Side-chain replacements in a minibinder against a PqqD family protein

The target, a PqqD family protein from Parvimonas (possibly one domain of it): MNDIAFIKPQSFLSWQILEDRVIIKNEKDQSYFEFKDTGFEIIRMILCEEVNIRLIVDRISKIYNVDFNVLLSDVEEFLSNLIKDKLVYI

The starting binder, 92 residues long: NNPSEDEEFELYAALARAAKVGPSGSGKSSSKKYTFKELVKSRLKELKENGFLDDEELLKEVESLDFDDHKKVLKYMKKVLDAVIEEVKKRQ

The predicted pose of the binder on its target:
């Protein structure tokens, strides 16, 4: 995955950021998503900031005190699923 | 926030704000794609498990509700929200 490109939300999303989760509606296909825990932190960054995968992994690794390379693999998989579900693009 | 014209989605967000549940504890991130009925049912289960909703008739009503009838869905969700708000007030 290109680790310096910004990850951007698709323009056809509606979303609300709550204290413990993000809820998203894909307005193109009328599907819904809810993100908690680590997914909440990741999607909140993408919706609110210009972030790349390196910055995401760095921030999450500090929150959970997890090795960068182990976390990178998990974050890459999560982001790939977001792309597959038409929520974000690089 | 990027709000929707979908009144049901906005009411779901209000329901999620009304009763805060603690962390799930899983720690592992995954995405799950929901229909709106599935999303509502998932939230109802969470509310019941955390003691915010114990009305069994209201919980059963979601199973027979026609989610294509948006007026009925909104009415139902408002009943659920009212019940949850009442329970939250009892805990204060």
């Amino acid at each position: 995955m290109n680790d310096i490109a910004f990850i951007k939300p698709q323009s056809f999303l509606s979303w609300q950021i709550l204290e413990d989760r993000v809820i998203i509606k894909n307005e193109k296909d009328q599907s819904y998503f809810e993100f908690k825990d680590t997914g909440f932190e990741i999607i909140r960054m993408i919706l609110c900031e210009e972030v790349n995968i390196r910055l995401i992994v760095d921030r999450i690794s500090k929150i959970y005190n997890v090795d960068f390379n182990v976390l990178l693999s998990d974050v890459e998989e999560f982001l790939s699923n977001l792309i597959k579900d038409k929520l974000v693009y690089i | 926030n990027n709000p929707s014209e979908d009144e049901e989605f906005e009411l779901y967000a209000a329901l999620a704000r009304a009763a805060k549940v603690g962390p799930s504890g899983s720690g592992k991130s995954s995405s799950k794609k929901y229909t709106f009925k599935e999303l509502v049912k998932s939230r109802l289960k969470e509310l019941k498990e955390n003691g915010f909703l114990d009305d069994e008739e209201l919980l059963k009503e979601v199973e027979s509700l026609d989610f294509d009838d948006h007026k009925k869905v909104l009415k139902y969700m408002k009943k659920v929200l009212d019940a949850v708000i009442e329970e939250v007030k009892k805990r204060q």

The binder's first helix lies against target strands carrying W15, Q16, I23 and Y32. A long binder loop passes target F33, F35 and helical F78, and a second binder helix returns to target Y32 and E34. Every structure and outcome here is computed, and none is measured. Each round alters the baseline, the best design so far, and replacement positions always refer to the binder.

Round 1 replaces P to A at position 23, R to L at 43 and E to A at 46. The loop proline grazes target D37, while in the second helix the arginine sits near like-charged target R21 and the glutamate forms salt bridges with target R21 and K36. The variant is inferior by the score. Neither new helix residue holds a contact, so losing the bridges may outweigh any relief from repulsion.

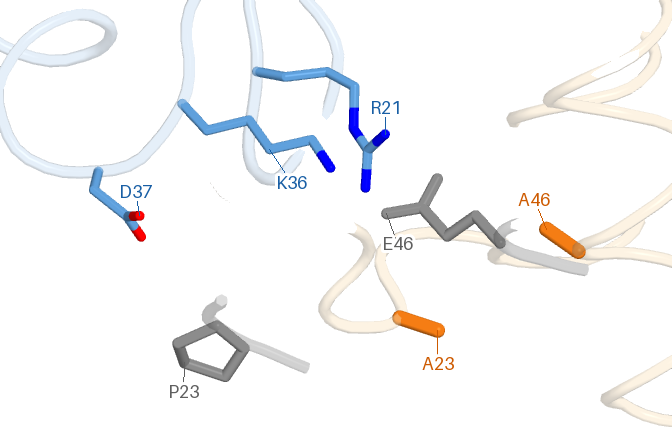
E to A at 46 and P to A at 23 near target R21, K36 and D37, with old side chains gray, new ones orange and target residues blue. The close-ups each come from a single predicted structure, whose polar contacts are dashed; the text counts only contacts that most of the models share.

Round 2 tries S to T at position 31 and F to A at 36. The loop serine packs on target F35 and hydrogen-bonds to D85; the helical phenylalanine rests on target Y32. The pair is predicted to destabilize the complex greatly. Threonine adds target F33 but loses the hydrogen bond, and alanine offers Y32 much less surface. Either could be responsible.

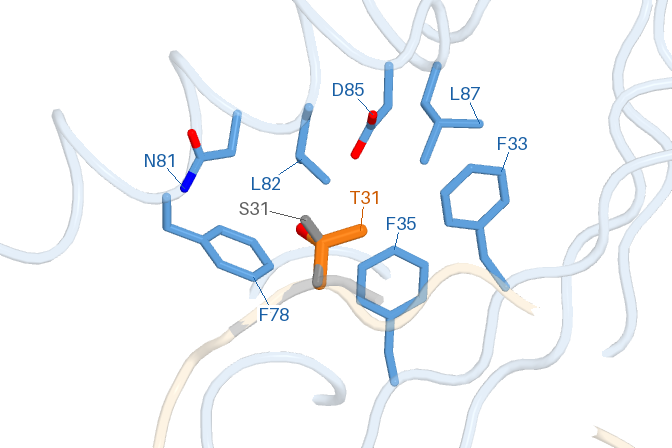
S to T at 31 among target F33, F35, F78 and D85.

Round 3 brings Y to P at position 12, Y to T at 34 and T to Y at 35. Binder Y12 packs on target I23 and hydrogen-bonds to E34. In the loop, binder Y34 packs and pairs backbones with target Y32, which T35 only brushes. The result is far inferior by the score, and no reliable binding mode emerges. Proline may disrupt the first helix, though the loop changes could also contribute.

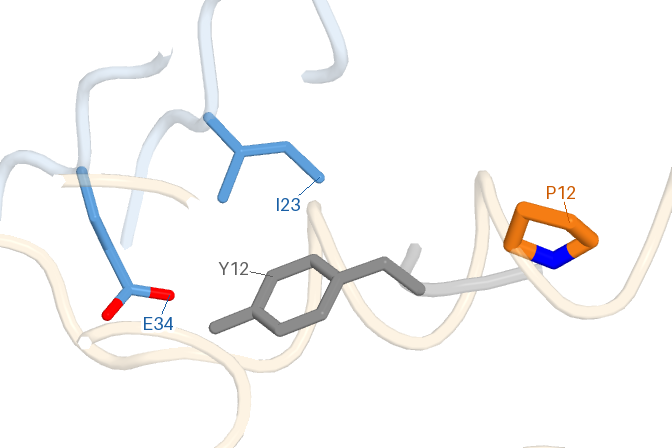
Y to P at 12, laid onto the earlier pose beside target I23 and E34.

Round 4 makes N to Q at position 1 and F to Y at 9. The terminal asparagine hydrogen-bonds to target Q16 and the I17 backbone. The phenylalanine, in the first helix, nestles among target S14, W15, I23, I24, K25 and Y32. The prediction is a destabilized complex. Glutamine trades the hydrogen bonds for packing on target W15, while tyrosine bonds to the target backbone but leaves S14 and I24. Its hydroxyl may fit this niche poorly.

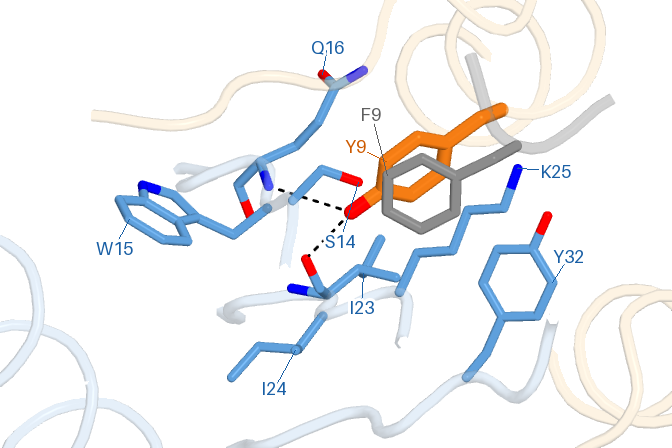
F to Y at 9 among target W15, Q16, I23, K25 and Y32.

Round 5 tests E to D at position 10 and Y to F at 12, first-helix residues that hydrogen-bond to target Q16 and E34 respectively. By the score, this is far inferior. Aspartate keeps its bond, but phenylalanine, lacking the hydroxyl, retains only the packing on target I23. The lost bond is a plausible cause, although binder S29 also loses its bond to the target G39 backbone.

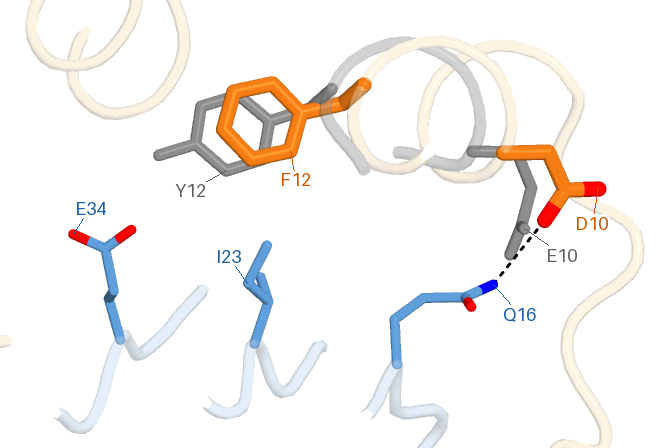
Y to F at 12 and E to D at 10 beside target Q16, I23 and E34.

Round 6 combines F to R at position 9, in the strand niche, with K to V at 33, where the loop lysine bridges to target D29 and packs on target S31 and F33. Strong destabilization is predicted, and the binder cannot be placed with confidence. Pushing a charge into a largely nonpolar niche while removing a salt bridge probably costs too much.

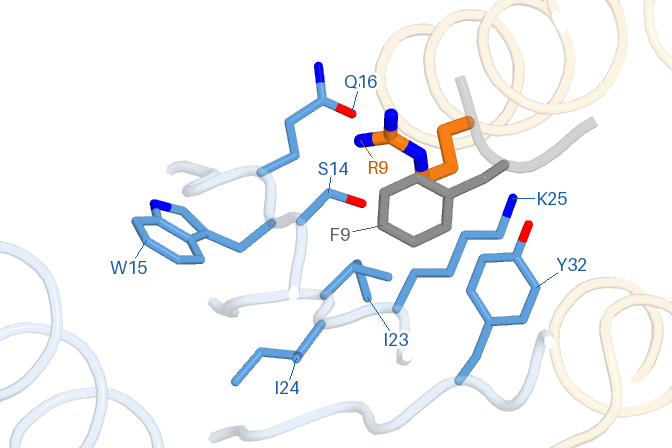
F to R at 9 among target W15, I23, K25 and Y32.

Round 7 introduces A to Y at position 16, in the first helix, and P to D at 23. The old residues lightly touch target L18 and D37 respectively. The design is inferior by the score. Tyrosine packs on target L18 and R21, aspartate finds no lasting partner, and binder F9 loses target S14 and I24. The added bulk may shift the helix.

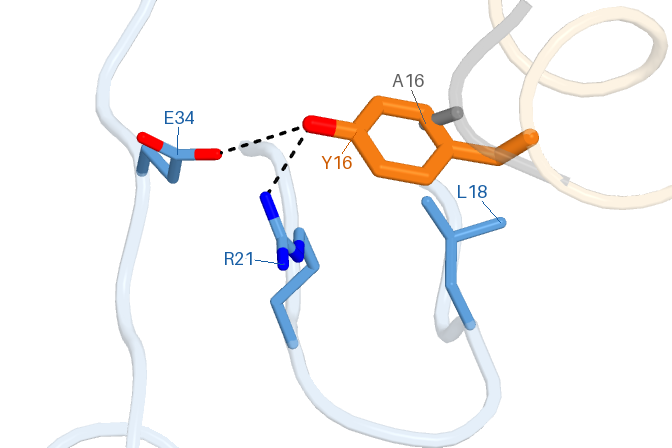
A to Y at 16 near target L18, R21 and E34.

Round 8 applies F to Y at position 9, K to Y at 33 and E to R at 46, altering the niche residue and the partners of target D29, R21 and K36. These are predicted to destabilize the complex severely, leaving the pose uncertain. Lost salt bridges, and an arginine facing positive target residues, could explain it.

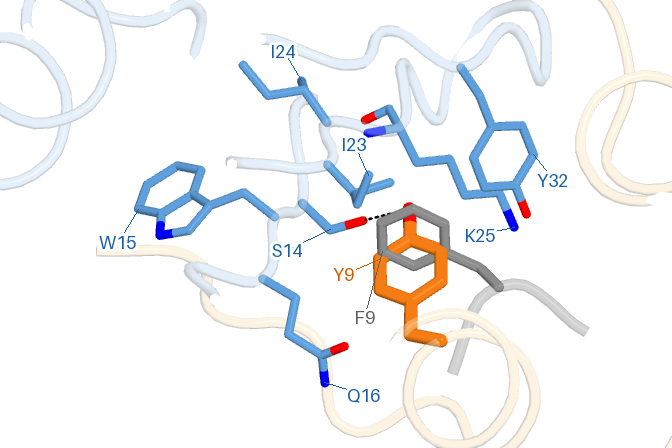
F to Y at 9 beside target S14, W15, I23 and Y32.

Round 9 takes E to S at position 10 and K to E at 33, the partners of target Q16 and D29. The score rates it inferior. Serine makes no stable contact. Glutamate keeps the packing and hydrogen-bonds to target S31, but probably repels D29.

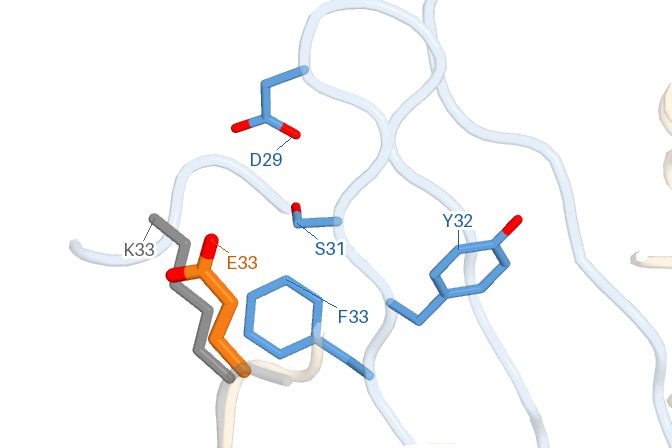
K to E at 33 beside target D29, S31 and F33.

Round 10 pairs S to K at position 30, which skims target F78, with Y to M at 34, which packs and pairs backbones with target Y32. This variant is superior by the score and becomes the baseline. Lysine merely brushes target N81. Methionine keeps the backbone pairing but packs on target F33, as binder S31 now does too. The loop may sit better, though the two replacements cannot be separated.

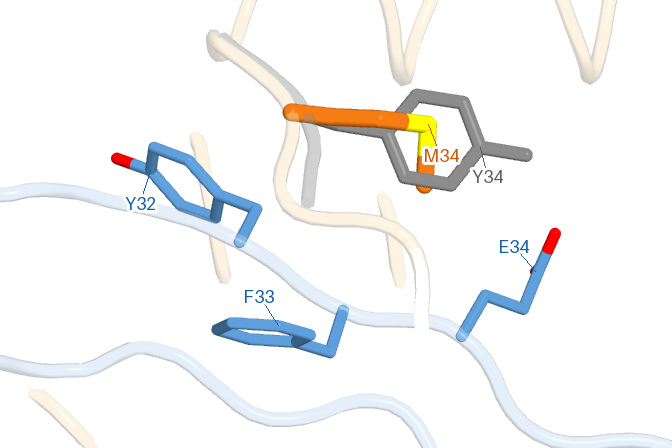
Y to M at 34 beside target Y32, F33 and E34.

Round 11 makes one replacement, S to V at position 31, where serine touches target F33 and F35 and hydrogen-bonds to D85. It is predicted to stabilize the complex and is carried forward. Valine packs on target F33, F35, F78, N81, L82 and D85. Filling this mostly hydrophobic pocket apparently outweighs the hydrogen bond. The similarly shaped threonine of round 2 was more polar and came with another replacement.

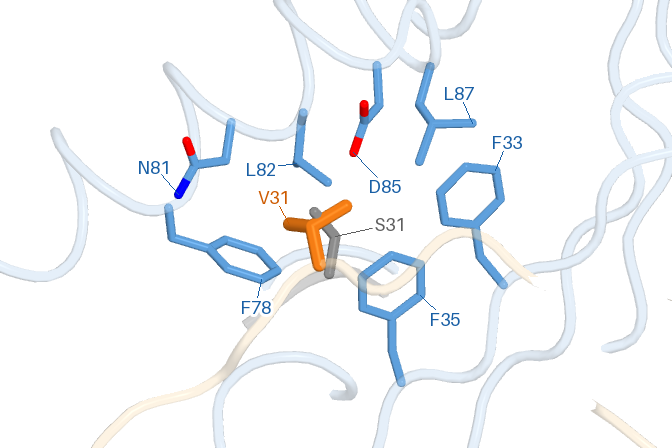
V in place of S at 31 among target F33, F35, F78, L82 and D85.

Round 12 tries V to I at position 21, a loop residue just grazing target D20 and R21. The score is essentially unchanged, and the baseline stays. Isoleucine touches them just as lightly, so its extra carbon seems to find nothing to fill.

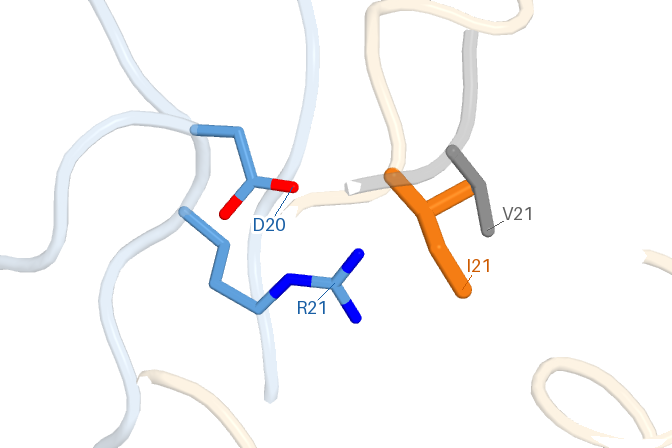
V to I at 21 near target D20 and R21.

Round 13 combines E to I at position 5, F to K at 36 and R to A at 43. The glutamate has no regular partner, the phenylalanine rests on target Y32, and the arginine lies near target R21. The outcome is far inferior by the score. Isoleucine scarcely reaches target Q16, alanine holds no contact, and lysine still touches Y32. Together with round 2, this hints that an aromatic ring matters at 36.

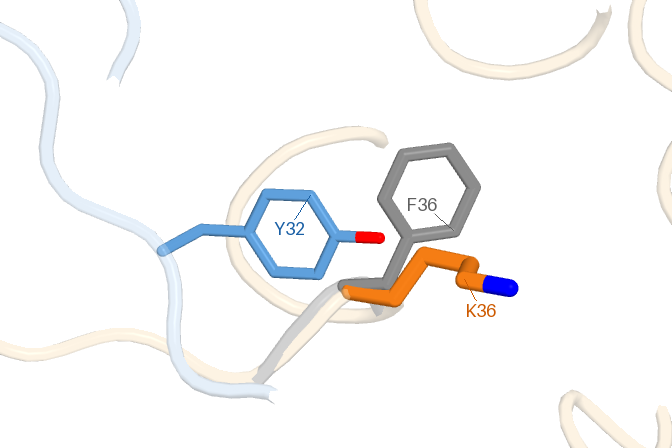
F to K at 36 against target Y32.

Round 14 makes V to N at position 31, L to Y at 39 and E to W at 46. Valine fills the pocket, the second-helix leucine packs on target Y32 and E34, and glutamate bridges to target R21 and K36. A large destabilization is predicted. Asparagine keeps only F35, tyrosine only Y32, and tryptophan nothing steady, so all three losses may contribute.

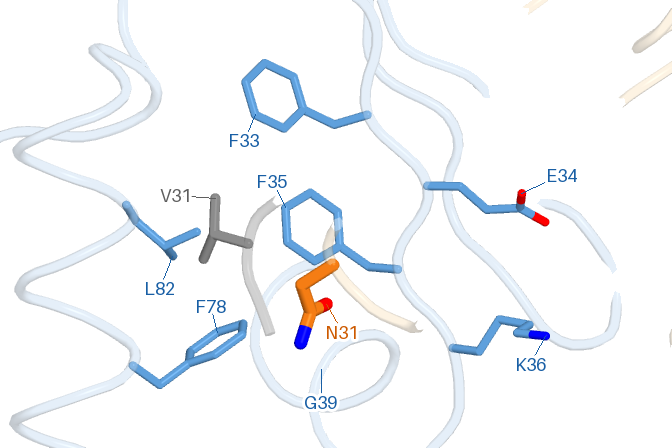
V to N at 31 near target F33, F35, F78 and L82.

Round 15 tests F to N at position 9, V to N at 31 and K to Q at 32. The first two occupy the niche and pocket, while the lysine brushes target Y32 and F33. The variant is inferior by the score. Glutamine stays peripheral, N9 contacts only target Y32, and N31 only target F35. Small polar amides appear to be poor substitutes for hydrophobic packing.

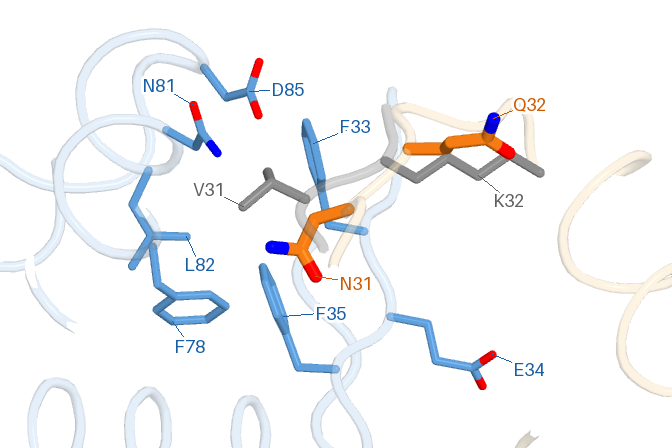
V to N at 31 and K to Q at 32 near target F33, F35 and F78.

Round 16 changes the loop with K to P at position 20, V to I at 21 and G to P at 22. Lysine bridges to target E19, valine grazes target D20 and R21, and glycine has no steady contact. The set is predicted to stabilize the complex and becomes the baseline. Binder P20 packs on target E19 and D20, the I21 backbone hydrogen-bonds to D20, and P22 remains free. Since isoleucine alone was neutral, the prolines may help by stiffening the loop.

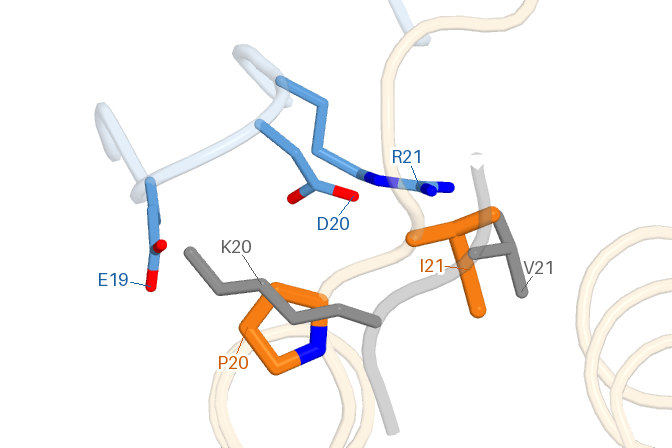
K to P at 20 and V to I at 21 beside target E19, D20 and R21.

Round 17 applies P to V at position 3, E to Q at 10 and P to K at 20. Binder P3 brushes target S14 and W15, E10 bonds to target Q16, and P20 packs on target E19 and D20. By the score, the result is inferior. Valine stays marginal, glutamine keeps the bond, and lysine regains the E19 salt bridge, but binder I21 loses its backbone bond. This fits a role for loop shape without proving it.

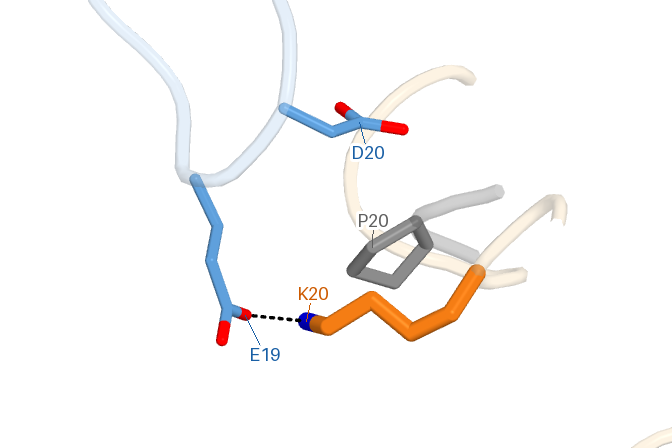
P to K at 20 beside target E19 and D20.

The best design comes from round 16. It carries P20, I21, P22, K30, V31 and M34, has a confidently modelled interface, and is far superior to the start by the score.

Its sequence: NNPSEDEEFELYAALARAAPIPPSGSGKSKVKKMTFKELVKSRLKELKENGFLDDEELLKEVESLDFDDHKKVLKYMKKVLDAVIEEVKKRQ

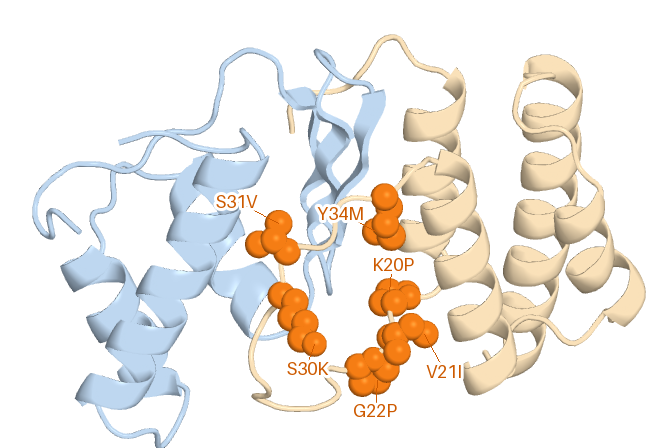
The whole final complex, target pale blue and binder pale orange, with side chains that differ from the start as orange spheres.

The predictions favor two hydrophobic anchors: phenylalanine at binder position 9 against the target strands, and valine at 31 among target F33, F35, F78 and L82. Only the valine's benefit is isolated by a single replacement. Grouped replacements suggest keeping tyrosine at 12 for target I23 and E34, an aromatic ring at 36 and leucine at 39 for target Y32, lysine at 33 for target D29, and glutamate at 46 for target R21 and K36. They also favor methionine at 34, with its backbone paired to target Y32, and a proline-rich loop at 20 to 22. The predictions argue against polar anchors, proline within the first helix, and removing or reversing the charges at 33 and 46.